Design review: a nanobody against a Chloroflexota pyridoxamine 5'-phosphate oxidase family protein

The target is a pyridoxamine 5'-phosphate oxidase family protein from a Chloroflexota bacterium, possibly a single domain of it. The site lies mostly on strands, with hydrophobic residues such as A19, P29, V31, L67, Y78 and L80 alongside charged R17, E76 and R102. All structures and changes in binding described here are predictions, not measurements.

Target sequence: MIDWTEELLTQIEAFSRVALSYPGIDGYPVVLPLPLAFDRDKRCFTLPIPHQRPVPASMEQVSLTLLRYDEQMKGERYLLLYGHMTETGKDWTFTPSHVVLRQWRRRA

Starting nanobody: QVQLVESGGGLVQAGGSLRLSCAASGSISAFVLVGWYRQAPGKQRELVAAIIFDGTINYADSVKGRFTLSRDNAKNTVYLQMNSLKPEDTAVYYCNVLVFREYWGQGTQVTVSS

Structure prediction before any mutation:
């Protein structure tokens, strides 16, 4: 379970780039770049996925990687989340269940 | 699903060059991040250079201008060209691919003597 501290919420909101990853039905990974659209109160992400996307092998084995450039460290930082996605009207929603990896190192 | 094989490490004198290779068993064009990390004895693992999914290439400040990350999609291989090597670059270098989980190589030793 995720410990939804104010620190974590603030860290998520500092990211600028998002990659959605899931296993495709053909056995190969799918990676889709998306804008950051985090709902702090619902603890979920809106996924404006293109009208045509590779079919996922699972909606329950989905990962979301948040990336940002850290000006002070001159490097990339990322946060890897596991969770599931659900269809909500015209968009999809990613609901995280685990923080898998944090890269908060000063020297990137 | 993804297997990574590193090569190209070794012993080199300060000022010298090495080229590290990381061959992937799967397509690396479908990735969040592909790159190199390094770990010196008694130190934490640090990012050296990475290509992220939007084509951006980032380098640690300590290697900018000396190291060049590139890839050859036909060979499914990522390269790290290391020039003007310093004793401070001595470390085990790990290839890393991030998709929906992290994949790591076994590491290749780079030793730079003064």
């Amino acid at each position: 379970m995720i410990d939804w501290t104010e620190e974590l919420l603030t860290q998520i909101e500092a990211f600028s780039r998002v990659a959605l990853s899931y296993p495709g039905i053909d056995g190969y990974p799918v990676v889709l770049p998306l804008p950051l659209a985090f709902d702090r109160d619902k603890r979920c992400f809106t996924l404006p996925i293109p009208h045509q996307r590779p079919v996922p092998a699972s909606m329950e084995q989905v990962s979301l990687t948040l990336l940002r450039y850290d000006e002070q460290m001159k490097g990339e930082r990322y946060l890897l989340l596991y969770g599931h996605m659900t269809e909500t009207g015209k968009d999809w929603t990613f609901t995280p269940s685990h923080v898998v990896l944090r890269q908060w190192r000063r020297r990137a | 699903q993804v297997q990574l094989v590193e090569s190209g490490g070794g012993l080199v004198q300060a000022g010298g060059s090495l080229r590290l290779s990381c061959a992937a068993s799967g397509s690396i064009s479908a990735f969040v991040l592909v790159g190199w990390y390094r770990q010196a004895p008694g130190k934490q693992r640090e990012l050296v250079a990475a290509i992220i999914f939007d084509g951006t290439i980032n380098y640690a400040d300590s290697v900018k201008g000396r190291f060049t990350l590139s890839r050859d999609n036909a060979k499914n291989t990522v390269y790290l060209q290391m020039n003007s090597l310093k004793p401070e670059d001595t470390a085990v270098y790990y290839c890393n691919v991030l998709v929906f989980r992290e994949y790591w190589g076994q590491g290749t030793q780079v030793t730079v003597s003064s």

Numbering runs sequentially along each chain, without an antibody scheme. At the start, binder V32, L33 and F53 lie against the hydrophobic face, D54 and T56 engage target R17, and CDR3 makes backbone hydrogen bonds to target S21 and Y82. Each variant is built on and compared with the incumbent, the best design so far.

1. Introduced into CDR1, A30S is predicted to be roughly neutral for binding. Serine, like alanine, only grazes target P29 and V31, so its hydroxyl seems to have little to do. Binder L33 picks up target W104, but the starting design remains the incumbent.

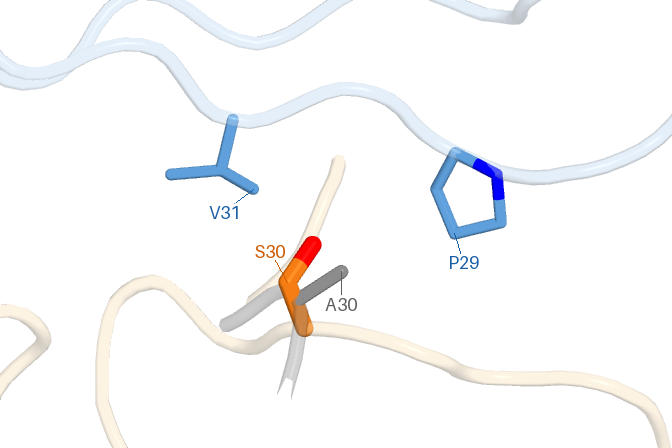
A30S beside target P29 and V31, with the old side chain gray, the new one orange and target residues blue. These views use one predicted model apiece and draw its polar contacts as dashes; the text follows the consensus of the predictions, so the two can differ.

2. Under V99A in CDR3, predicted binding is better. Residue 99 stays against target P29, but its backbone hydrogen bond moves from target S21 to S63 as the pose shifts. Binder V2 now reaches target P29, Y37 hydrogen-bonds to target R102, and N58 meets target W104. The smaller side chain may let the nanobody settle more favorably. V99A is carried forward.

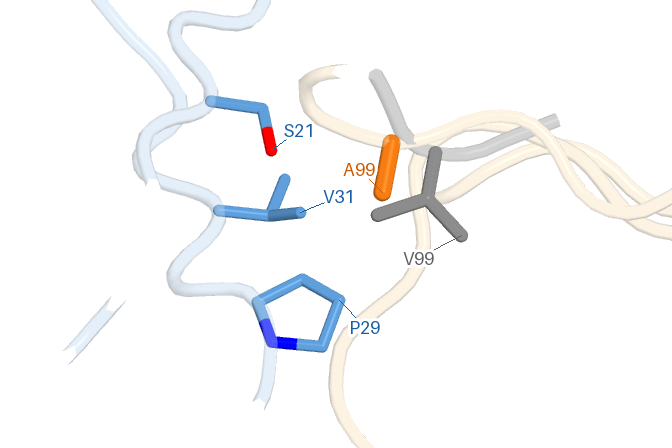
V99A with target S21, P29 and V31.

3. Modeling suggests that, with A30V and N58R, the binder keeps about the same affinity. Binder V30 packs against target V30 and V31. In CDR2, R58 trades asparagine's packing on target E76 and W104 for a salt bridge to E76, but also approaches the like charge of target R17. Gains and costs may cancel, and neither mutation is kept.

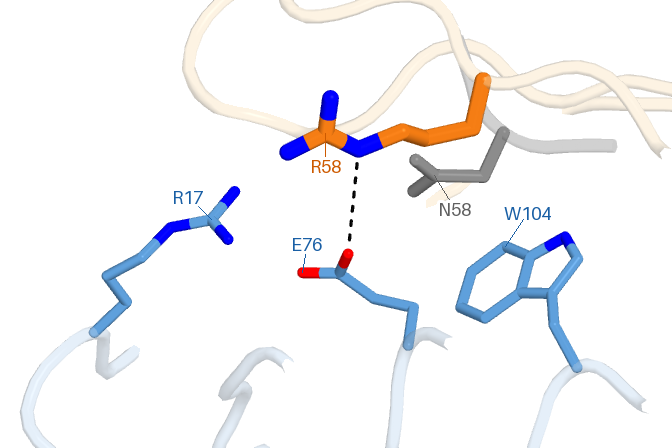
N58R with target R17, E76 and W104.

4. Think of F53V with F100S as a large predicted downgrade. The model can no longer place the binder reliably. In the incumbent, F53 in CDR2 covers target A19, P33 and L67, while F100 in CDR3 lies across target S21, Y22, P23, P29 and Q61 and bonds to S21 through its backbone. Removing both rings probably sacrifices too much buried surface, though their shares cannot be separated here.

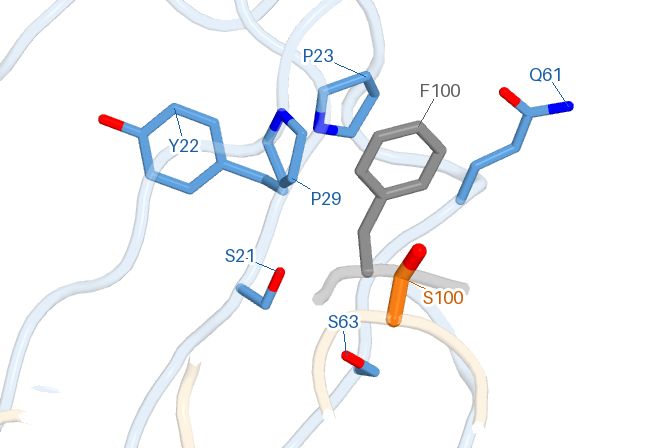
F100S with target S21, Y22, P23, P29 and Q61.

5. For the CDR3 mutation E102F, the computed verdict is a severely impaired binder. Binder E102 forms a salt bridge with target R102, which phenylalanine cannot replace, and no dependable pose emerges. The lost charge, the added bulk or both may be responsible.

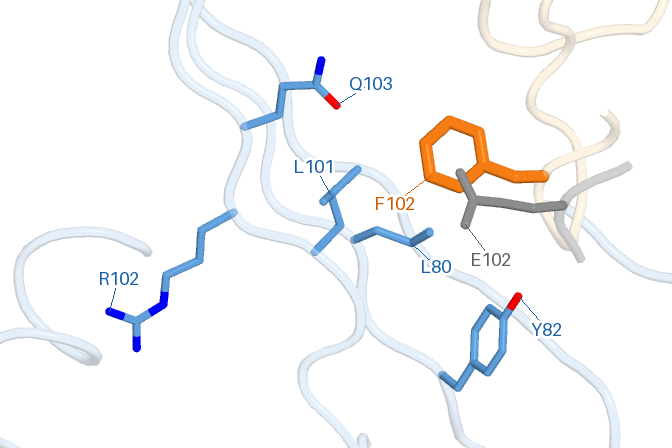
E102F with target L80, Y82 and R102.

6. The model estimates that L98W in CDR3 diminishes binding. Leucine rests on target L80, and tryptophan extends to target S63 and V100 as well. However, binder Y37 loses its hydrogen bonds to target Y78 and R102, and binder N58 leaves target W104. The large ring plausibly pushes the rest of the interface out of position.

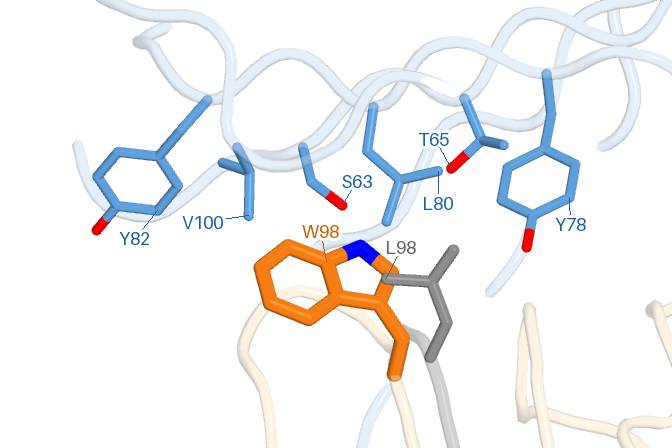
L98W with target S63, L80 and V100.

7. Introduced together, S27F and L98W are a predicted setback. In CDR1, F27 reaches target Y28 and P29, where serine has no stable contact. Binder W98 hydrogen-bonds to target T65 and packs against L80 and Y82, and binder I52 gains target Y78. Yet binder V2, Y37 and F100 lose contact with target P29, Y78 and Q61, respectively. The new contacts do not appear to repay what is disturbed.

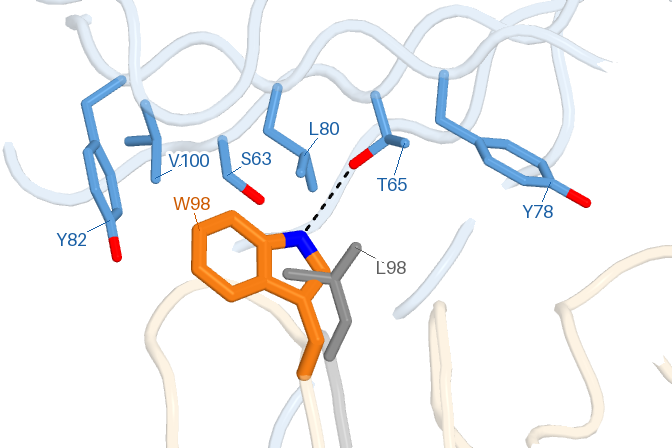
L98W with target T65, L80 and Y82.

8. Under F100D, predicted binding is far worse. Aspartate puts a short, charged group where the ring covered target Y22, P23 and P29, and the model finds no convincing pose. Since this mutation stands alone, it supports a need for hydrophobic bulk at binder position 100.

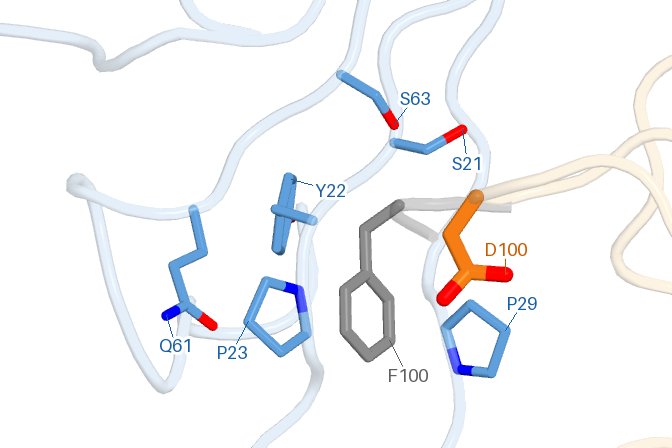
F100D with target S21, Y22, P23 and P29.

9. Modeling suggests that, upon D54E in CDR2, the binder loses affinity. The salt bridge to target R17 survives and binder I52 gains target W104, but binder Y37 loses its hydrogen bond to target R102. The longer acid may hold the same partner only by slightly displacing the binder.

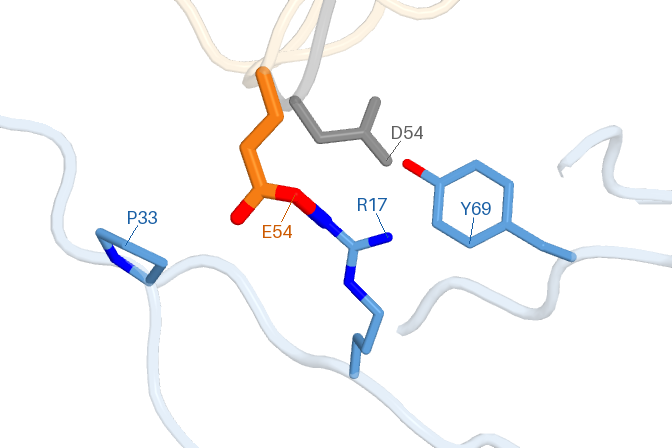
D54E with target R17, P33 and Y69.

10. Think of A30S with V32N, both in CDR1, as a downgrade to predicted binding. Binder S30 remains peripheral. Binder V32 packs against target A19, V31 and T65, whereas asparagine keeps only T65, adding a hydrogen bond to it. Binder F53 exchanges target P33 for V18, and Y37 loses target Y78. A polar amide may suit this hydrophobic patch poorly, although V32N is not tested alone.

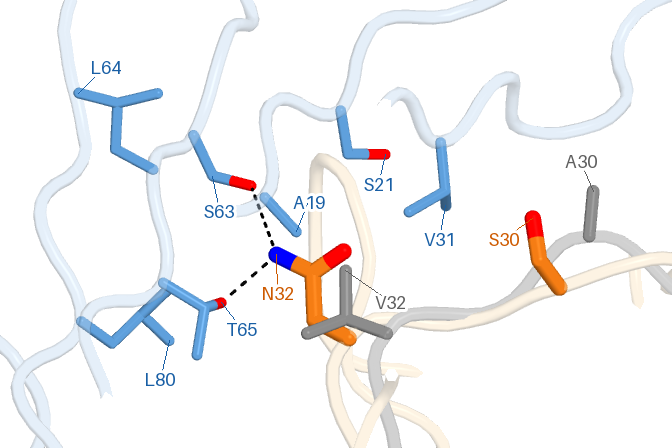
V32N and A30S with target A19, V31 and T65.

11. For E102D, the computed verdict is a roughly equivalent binder. Aspartate preserves the salt bridge with target R102. Binder V2 gains target Y28, while binder Y37 and F100 lose target Y78 and Q61. Set beside E102F, this suggests that charge matters more than exact reach here. The incumbent keeps glutamate.

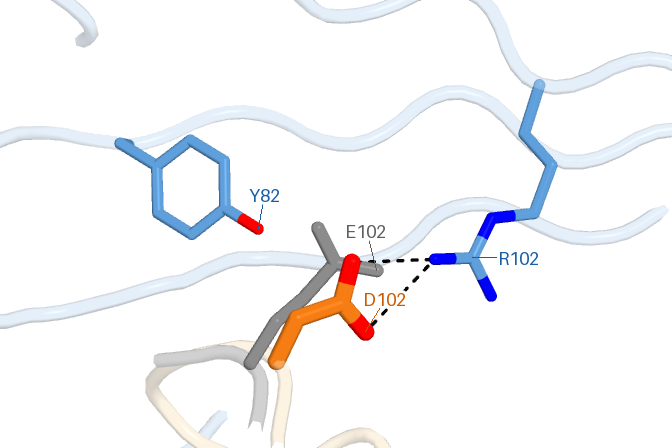
E102D with target Y82 and R102.

12. The model estimates that V34L in CDR1 leaves binding about unchanged. Neither side chain touches the target consistently, which probably explains the tolerance. Binder Y103 gains target P29, but the mutation is not retained.

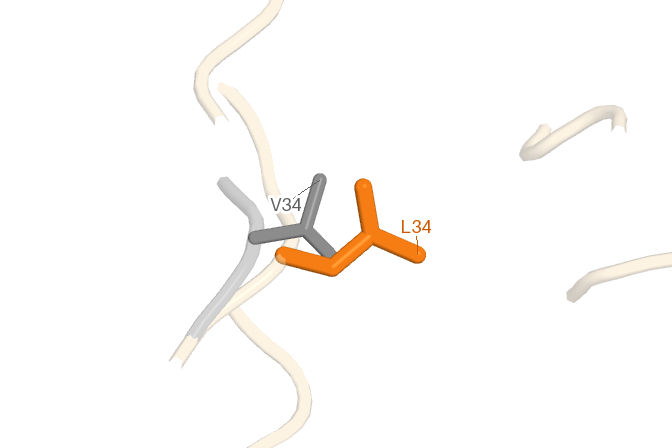
V34L, with no target residue near enough to draw.

13. Introduced into this binder, A30S with L98V is a predicted improvement. Binder S30 skims target P29, V30 and V31, and V98 keeps leucine's contact with target L80. Target Y78 exchanges its hydrogen bond with binder Y37 for one with N58 and gains packing from binder I52. A compact residue at 98 may ease the fit, consistent with the tryptophan results, but L98V is never isolated. Both mutations enter the incumbent.

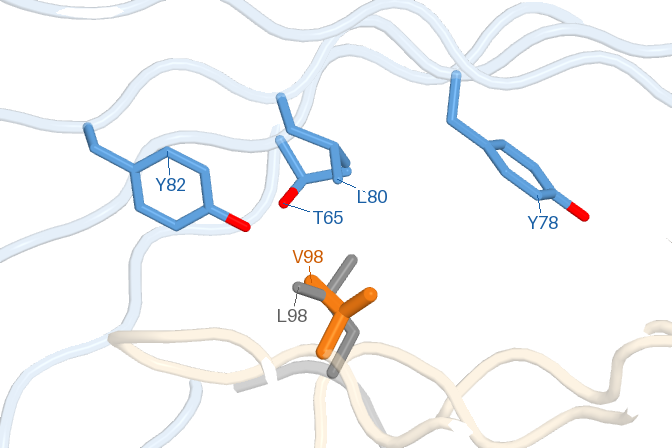
L98V with target T65, Y78, L80 and Y82.

14. Under V34L and T56N, predicted binding is worse. Position 34 still has no lasting target contact, and in CDR2, asparagine gives up threonine's faint touch on target Y69. Binder V32 gains target V31 while binder F31 loses target P29. These small changes do not clearly explain the decline.

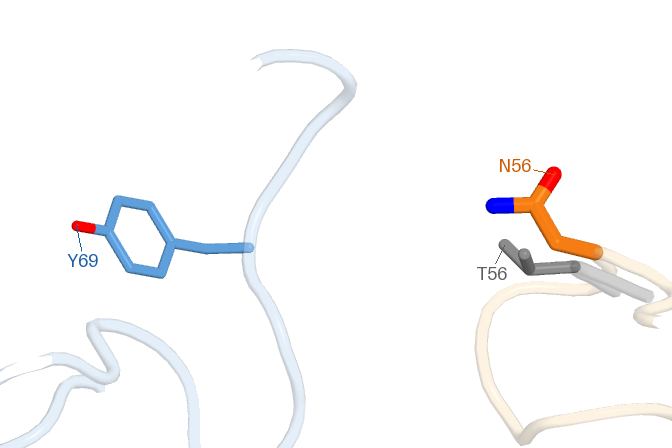
T56N with target Y69.

15. Modeling suggests that, upon I52A and T56N in CDR2, the binder gains affinity. Isoleucine packs against target L67 and Y78, whereas alanine only brushes L67. Binder N56 moves from target Y69 to light contact with R17 and E76, and binder N58 loses its hydrogen bond to target Y78. Relief of crowding is possible, but the contacts do not explain the gain, and neither mutation is tested alone. Both are carried forward.

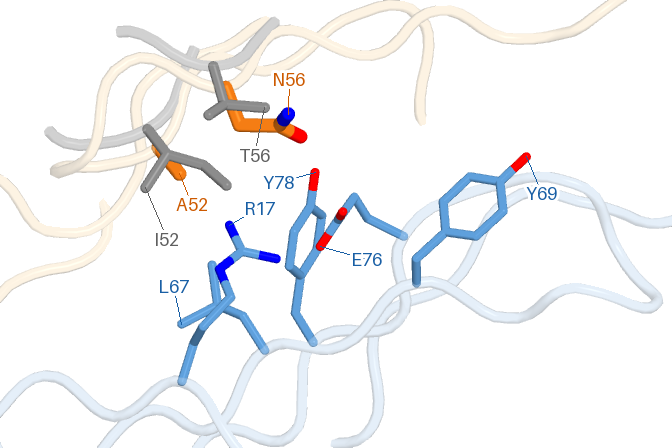
I52A and T56N with target R17, L67, E76 and Y78.

16. Think of Y59S in CDR2 as about neutral for predicted binding. Either residue scarcely reaches target W104, so the ring seems to contribute little. The incumbent stands.

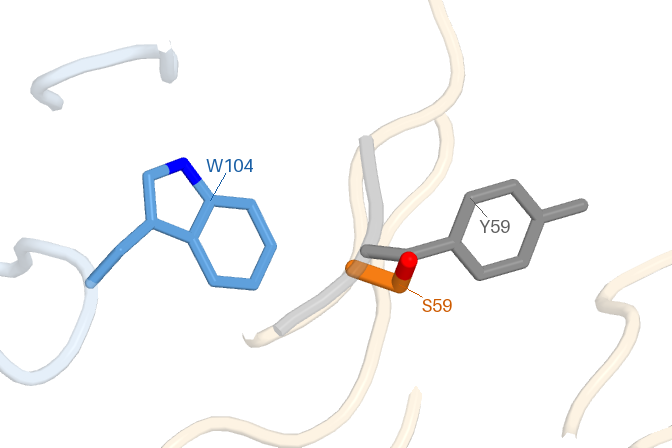
Y59S with target W104.

The best design is variant 15, carrying A30S, I52A, T56N, L98V and V99A. It is predicted to bind far better than the start, with a confidently modeled interface.

Final nanobody: QVQLVESGGGLVQAGGSLRLSCAASGSISSFVLVGWYRQAPGKQRELVAAIAFDGNINYADSVKGRFTLSRDNAKNTVYLQMNSLKPEDTAVYYCNVVAFREYWGQGTQVTVSS

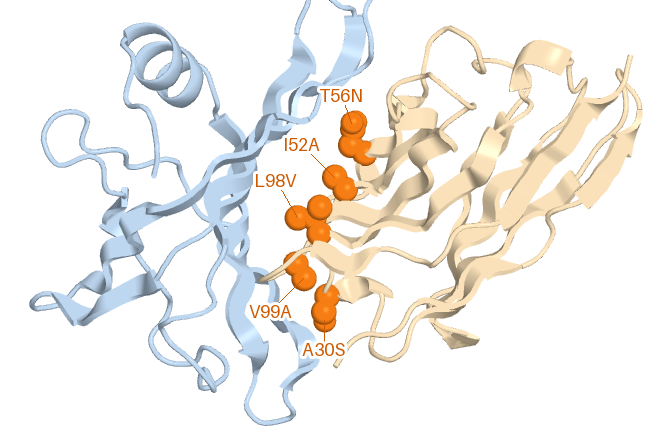
The final complex, with the target pale blue, the binder pale orange and side chains that differ from the start as orange spheres.

The predictions favor an aromatic ring at binder 100, over target Y22, P23 and P29, and an acid of either length at binder 102, facing target R102. At binder 54, aspartate is preferred to glutamate against target R17. Binder V32 and F53 cover the hydrophobic patch around target A19 and are worth keeping, though each is replaced only in a double mutant. The framework also contributes in the final model: binder V2 lies on target Y28 and P29, Y37 and Q44 hydrogen-bond to target R102 and R105, and L47 meets target W104.

Around these anchors, the predictions favor small side chains: alanine at binder 99 and, on evidence from paired mutations, valine at 98 and alanine at 52. Binder positions 30, 34 and 59 tolerate the single changes tried. They argue against tryptophan at 98, a small polar or charged residue at 100, phenylalanine at 102, and any added contact that unsettles the rest of the interface.